User: The target is a 4-oxalocrotonate tautomerase-like domain-containing protein: MPFANFKVPEKTLTPKQKELIVTRTTELYVELYGERARANTMVLVEEVTDGGWGIGGDVLTLAMLGEATPTEDA

The starting design is an 86-residue minibinder: SNNIPIIVKPDKPMSKALRKFIEFIKKVALIPYNSAKKLKGVKAKYIEIDVNLEGRRVDIDLPLEGDKLKVKVIQIELHGIIDKNQ

A model of the two together, with the target as the first chain:
């Protein structure tokens, strides 16, 4: 079964942008496998709660990025 | 760990479908990056986009005009991209 998963930080995508991800990802599978793939494709867009996105032990809220203030609205 | 048969290997041109999708992904990655930049004052030199194709990792670096290191603001997994035409 075709399956795609997207993880993004919360509050960065609108509902319309998530819908666009779902439809464009489905079109990829349709182009690769034909129209039969459309009904068999599942796409998840997961939003990671602020403070939960870590790379190398640093949280995306800016310790990793060097200077920016940690989450303003934690 | 094997290559996905219907996806062009790294040393070969990607399929037209995958190339179009990657251009879309680059635009999508700018959205969370611009939010992080506006909210947190980050000016990255690259956006790193990790794409997992059935356990094979394809890294896409989107160059920017900043002076910080790379940032990862999106994670993508694409499953079932094999077996269209073995």

Where do they meet?

Advisor: The binder's first helix lays F21, F24 and V28 against a largely hydrophobic target surface that includes F6, L20, I21 and L28. Its fourth strand pairs with the target's backbone at F3, N5 and K7, and the following loop hydrogen-bonds to target Y33. All structures and effects on binding here are computed estimates, not measurements.

User: What does the first step, L39Q, K40Y and D67S in the binder, do?

Advisor: It is computed to be favorable, and this variant becomes the working design. On the binder's helix, K40 has no lasting partner, whereas Y40 rests against target L62 and A63, nonpolar neighbors suited to a ring. Helix position 39 and loop position 67 make no consistent contact before or after. The tyrosine is a plausible cause, but this step cannot separate the mutations.

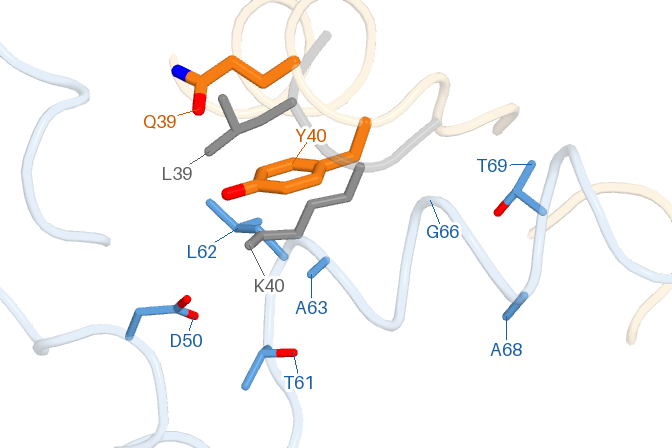
K40Y and L39Q near target L62, A63 and T69, with old side chains gray, new ones orange and target residues blue. In every panel, a dashed line is a polar contact in that particular model; the text counts only contacts that most of the models share.

User: What about reversing just one, with Y40K?

Advisor: That is predicted to destabilize the complex, so Y40 stays. Lysine gives up target L62 and A63 and only grazes E72, while binder P32 and K43 lose target P9 and T69, respectively. This supports a contribution from tyrosine in this background.

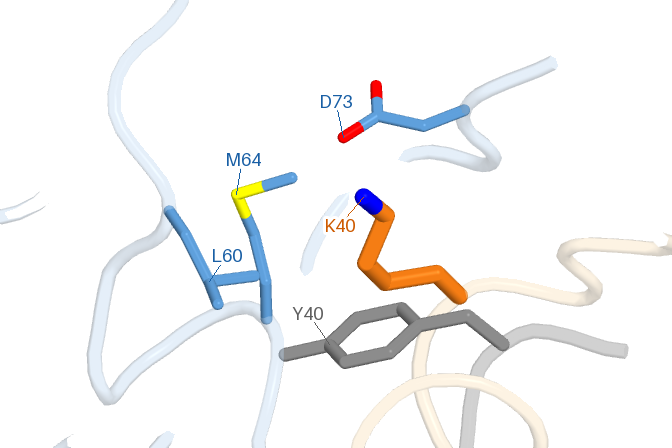
Y40K, with the old binder laid onto the new pose, near target L60, M64 and D73.

User: And K20E, earlier in the helix?

Advisor: It is computed to be about neutral and is not kept. A salt bridge to target E31 gives way to neighboring negative charges. That would ordinarily be costly, so the bridge probably contributes little.

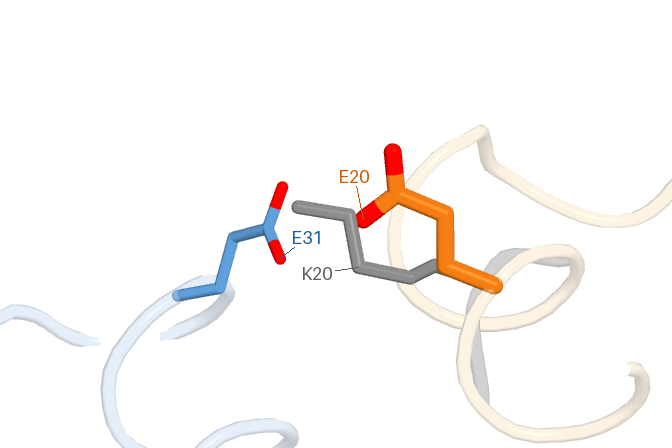
K20E beside target E31.

User: How does L78F in the fourth strand fare?

Advisor: It is predicted to destabilize the complex greatly. Leucine touches target L28, while phenylalanine meets target A4 and Y29. Elsewhere, binder A17 loses target L32 and binder F21 loses target F6, suggesting that the bulky ring disturbs the seating of the helix. L78 stays.

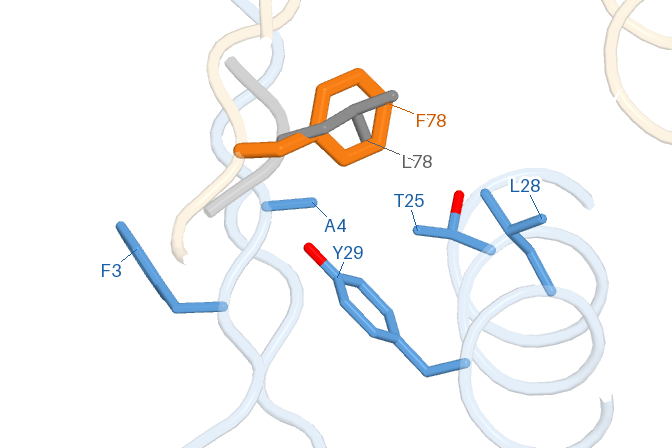
L78F among target F3, A4, T25, L28 and Y29.

User: What happens with V28K, V71H and E77Y together?

Advisor: The set is computed to be strongly unfavorable and is dropped. In the helix, V28K trades a hydrophobic contact with target I21 for a glancing one with Q17. In the strand, binder H71 keeps target L65, adds L60 and hydrogen-bonds to the T61 backbone. Binder Y77 preserves backbone pairing but replaces the salt bridge to target K7 with simple packing. A charge near the hydrophobic face may be the problem, though no mutation is isolated.

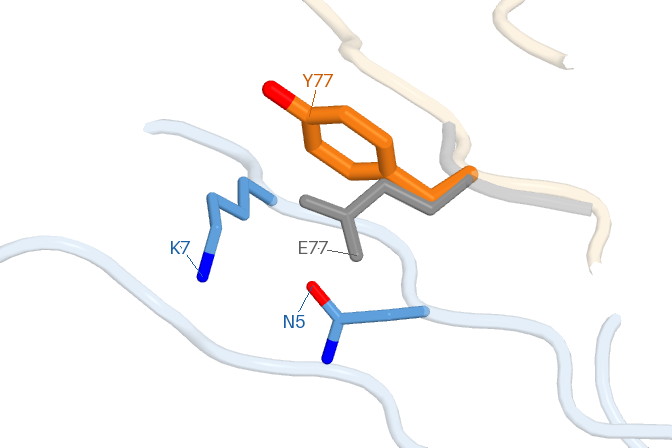
E77Y beside target N5 and K7.

User: And V71L alone?

Advisor: The prediction is unfavorable, so V71 remains. Valine sits against target L65, whereas leucine only skims L60 and L65, and binder K20 loses its salt bridge. Valine's compact, beta-branched shape may suit this strand position better.

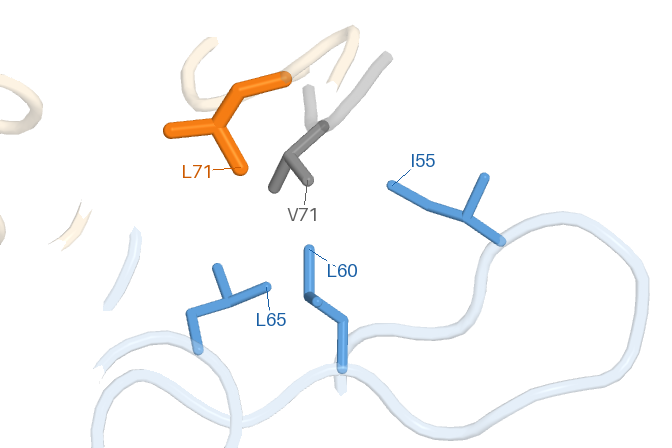
V71L near target I55, L60 and L65.

User: What does A17Y do in the helix?

Advisor: It is predicted to destabilize the complex severely and is set aside. Alanine fits against target E31 and L32, but tyrosine retains only L32. Further along, binder F24 shifts from target L20 to L28, and binder P32 loses target P9. There may be too little room for a ring without moving the helix.

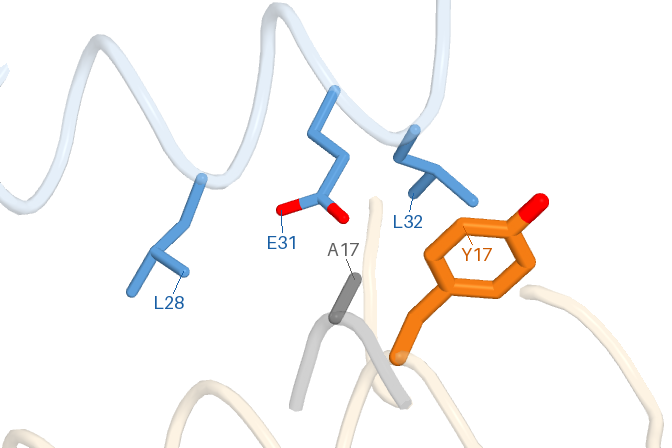
A17Y near target L28, E31 and L32.

User: How about S15V, V71L and Q86F?

Advisor: This step is computed to be unfavorable, leaving the working design unchanged. In the binder's loops, S15V loses a faint touch on target L32, and position 86 has no regular partner either way. Binder F21 and I25 both lose target F6. V71L is a suspect because it is unfavorable alone, yet here it keeps target L65, so losing that contact cannot explain both results.

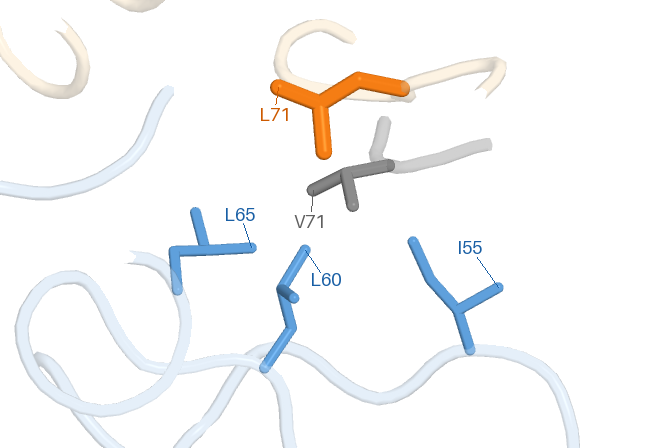
V71L with target I55, L60 and L65.

User: What about P32V?

Advisor: It is predicted to stabilize the complex and joins the working design. Proline contacts target P9, while valine reaches P9, T12 and L13. Binder Q39 also gains a hydrogen bond to the backbone of target K11, although binder K72 loses its packing against target W53. Valine supplies the backbone NH that proline lacks, so a more regular helix may contribute alongside the wider contact.

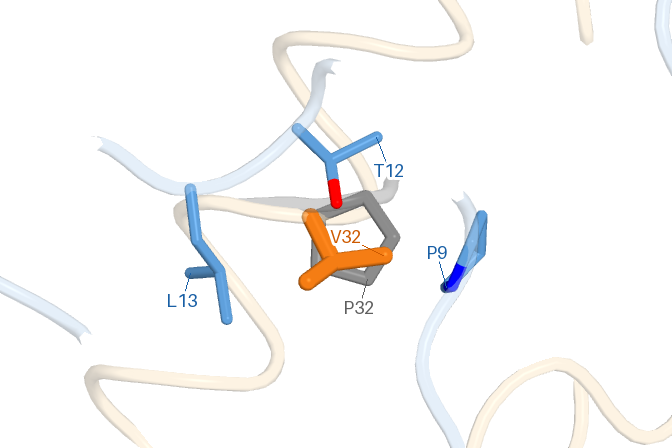
P32V beside target P9, T12 and L13.

User: With V32 present, what does Y40K do?

Advisor: Now it is computed to make little difference, and Y40 is retained. This time lysine lies against target L62 and A63 as tyrosine does, presumably through its hydrocarbon stem. Covering that patch may matter more than having a ring, and a mutation's effect can depend on the rest of the binder.

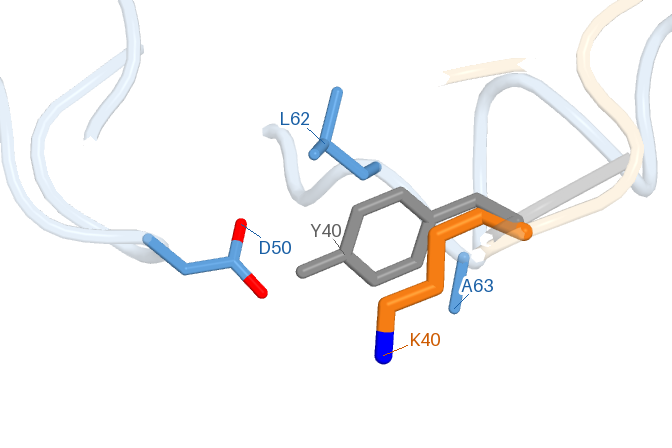
Y40K near target D50, L62 and A63.

User: And A36L, a helical turn away?

Advisor: A36L is computed to be favorable and is carried forward. Alanine makes no sustained contact, but leucine reaches target P9, T12 and L62. It appears to fill a space between the patches held by binder V32 and Y40 with nonpolar surface. Binder L69 also gains contact with target L60.

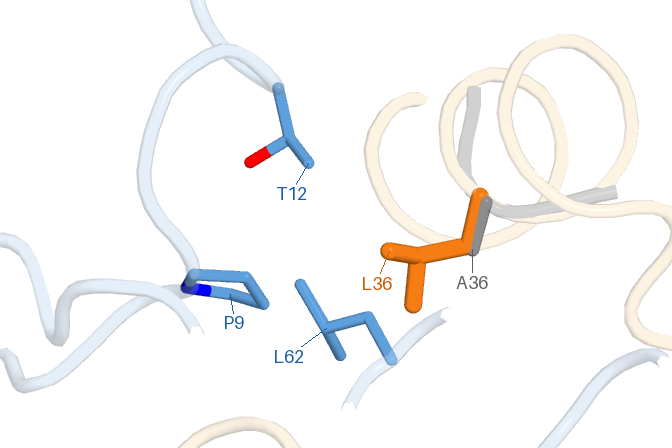
A36L among target P9, T12 and L62.

User: What comes of K20R, E65K and I76K?

Advisor: Together they are predicted to destabilize the complex greatly, and none is kept. Binder R20 preserves the salt bridge to target E31. Binder loop position 65 goes from brushing target T69 and P70 to backbone hydrogen bonds with T69 and T71. In the strand, binder K76 still lies against target F6, putting a charge where isoleucine offers a hydrophobic partner. That may outweigh the new bonds, though the mutations are not separated and binder A17, L18 and Y40 also lose contacts.

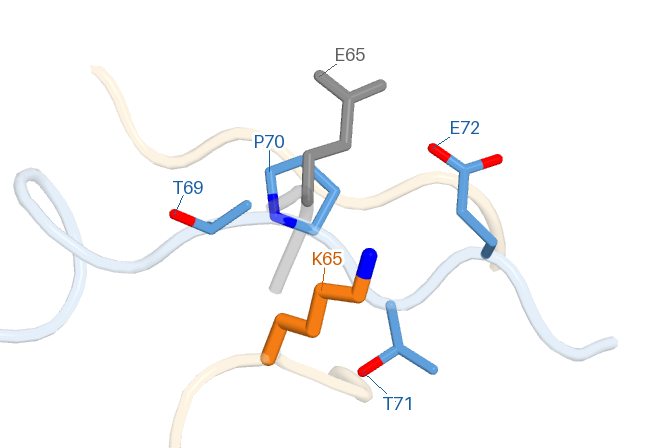
E65K, with the old binder laid onto the new pose, beside target T69, P70, T71 and E72.

User: How does Y40I compare?

Advisor: It comes out as unfavorable in the prediction, so tyrosine stays. Isoleucine holds target L62 but not A63, perhaps for lack of reach. This fits both lysine variants, since lysine matches tyrosine only when it contacts both residues.

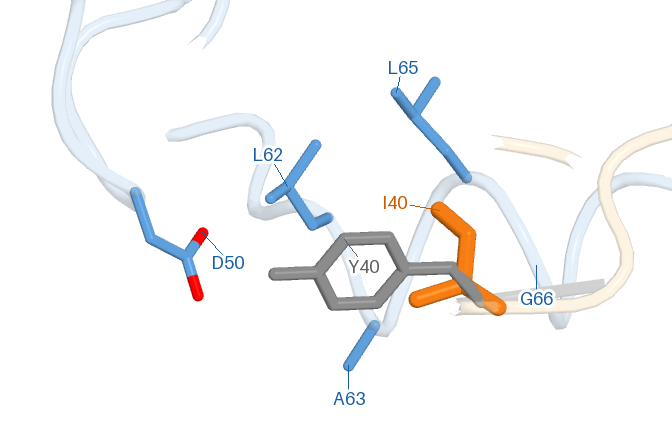
Y40I near target L62, A63 and L65.

User: What about L36R, E65R and L69F?

Advisor: The combination is computed to be highly unfavorable and is discarded. Binder R36 keeps target P9 and forms a salt bridge with D50, but loses T12 and L62. In the loop, binder R65 loses the light contact with target T69 and P70, and L69F switches from target L60 to I55. Binder K72 also loses its backbone hydrogen bond to target W53. The new salt bridge may be a poor exchange for leucine's packing, although the other mutations could contribute.

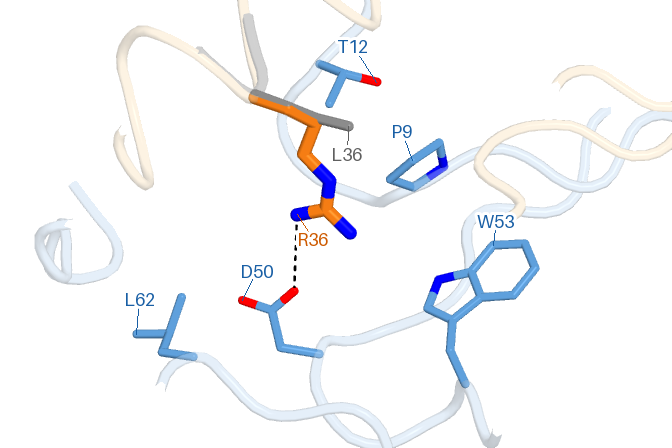
L36R among target P9, T12, D50, W53 and L62.

User: And V28L in the helix?

Advisor: Predicted stability is essentially unchanged, and V28 remains. Leucine keeps valine's contact with target I21 and adds F6 and L13. The contacts do not explain why this brings no gain.

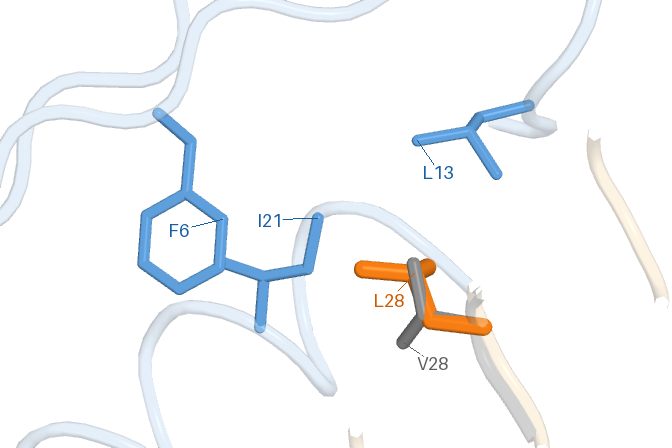
V28L beside target F6, L13 and I21.

User: What does K72R do in the strand?

Advisor: It is computed to be roughly neutral, so the working design keeps lysine. Both residues make a backbone hydrogen bond with target W53, and both are positive, which plausibly explains the similar result.

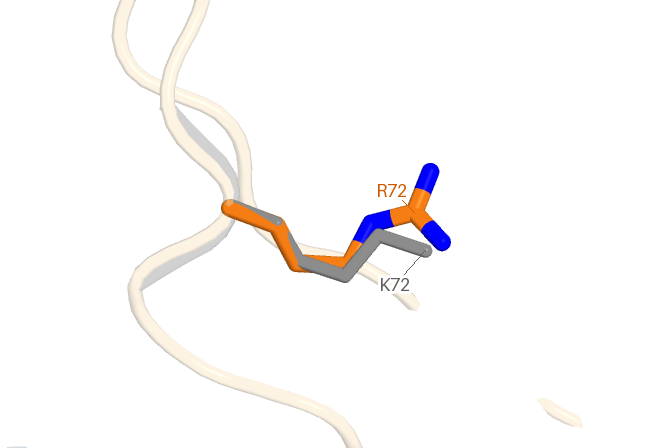
K72R, with no target residue close enough to be drawn.

User: How do L18I, K20N and L78F fare?

Advisor: They are predicted to destabilize the complex sharply and are not adopted. In the helix, L18I loosens contact with target L28, and K20N removes the salt bridge to target E31. Binder L78 touches the target only lightly in this background, whereas F78 again presses against target A4 and Y29. L78F is the likeliest cause, given its large penalty alone in an earlier background.

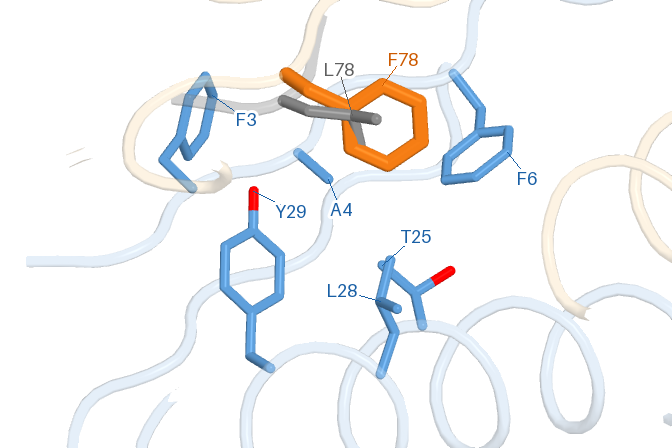
L78F among target A4, F6, L28 and Y29.

User: What about A17S?

Advisor: The computed effect is about neutral, and alanine stays. Serine remains against target E31 and hydrogen-bonds to it, but gives up L32, while binder L18 loses target L28. Set beside A17Y, this suggests that small size matters more than polarity here.

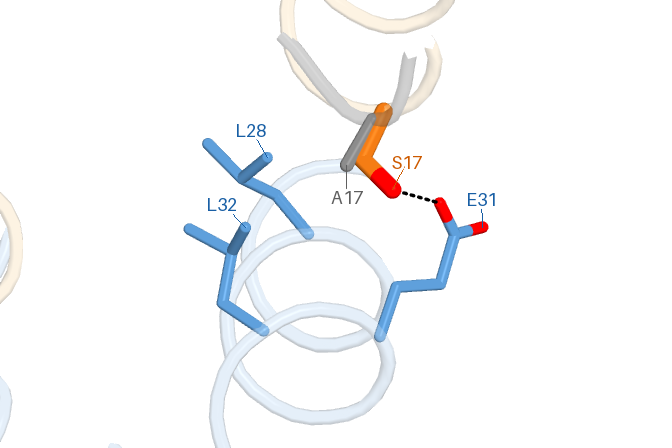
A17S near target L28, E31 and L32.

User: And L69F by itself?

Advisor: It is predicted to leave stability much as it is, so L69 remains. This loop residue exchanges target L60 for I55, one hydrophobic partner for another. The earlier penalty with L36R and E65R therefore probably involves one or both arginines.

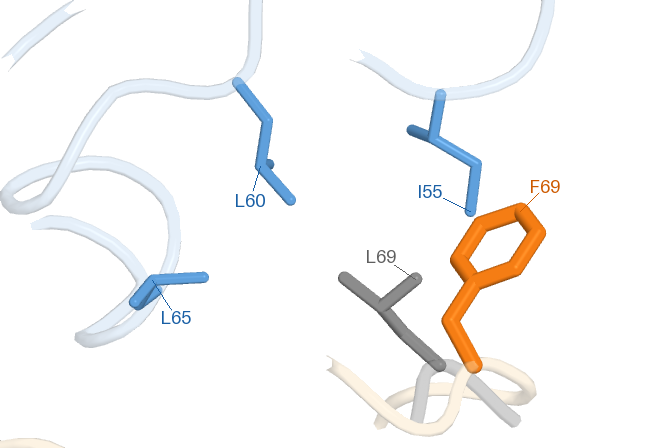
L69F near target I55, L60 and L65.

User: Which design ranks highest overall?

Advisor: The working design with P32V, A36L, L39Q, K40Y and D67S is computed to be far more favorable than the start, with a confidently predicted interface. Its sequence is: SNNIPIIVKPDKPMSKALRKFIEFIKKVALIVYNSLKKQYGVKAKYIEIDVNLEGRRVDIDLPLEGSKLKVKVIQIELHGIIDKNQ

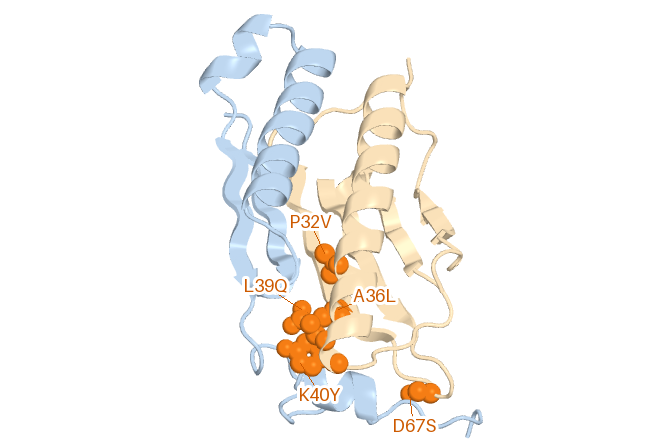
The whole final complex, with the target pale blue, the binder pale orange and side chains that differ from the start as orange spheres.

User: What does this target want from a binder?

Advisor: The predictions favor a paired strand beside a helix with a long hydrophobic face. Binder Q75, E77 and H79 pair with the target backbone at K7, N5 and F3, while beta-branched binder V71, I74 and I76 meet target L65, V8 and F6. On the binder's helix, aromatic F21 and F24 and aliphatic V28 cover the target surface around F6, I21 and L28.

The clearest predicted gains extend that face, with valine at binder position 32 against target P9, T12 and L13, and leucine at 36 reaching target L62. Binder position 40 appears to need a side chain that spans target L62 and A63, and binder position 17 a small one.

The predictions disfavor tyrosine at binder position 17, phenylalanine at 78, leucine at 71, isoleucine at 40 and proline at 32. Positive charges at binder positions 28, 36 and 76 also look risky, though that evidence comes only from combined mutations. The charge at binder position 20 seems to matter little, and added contacts alone do not ensure a predicted gain.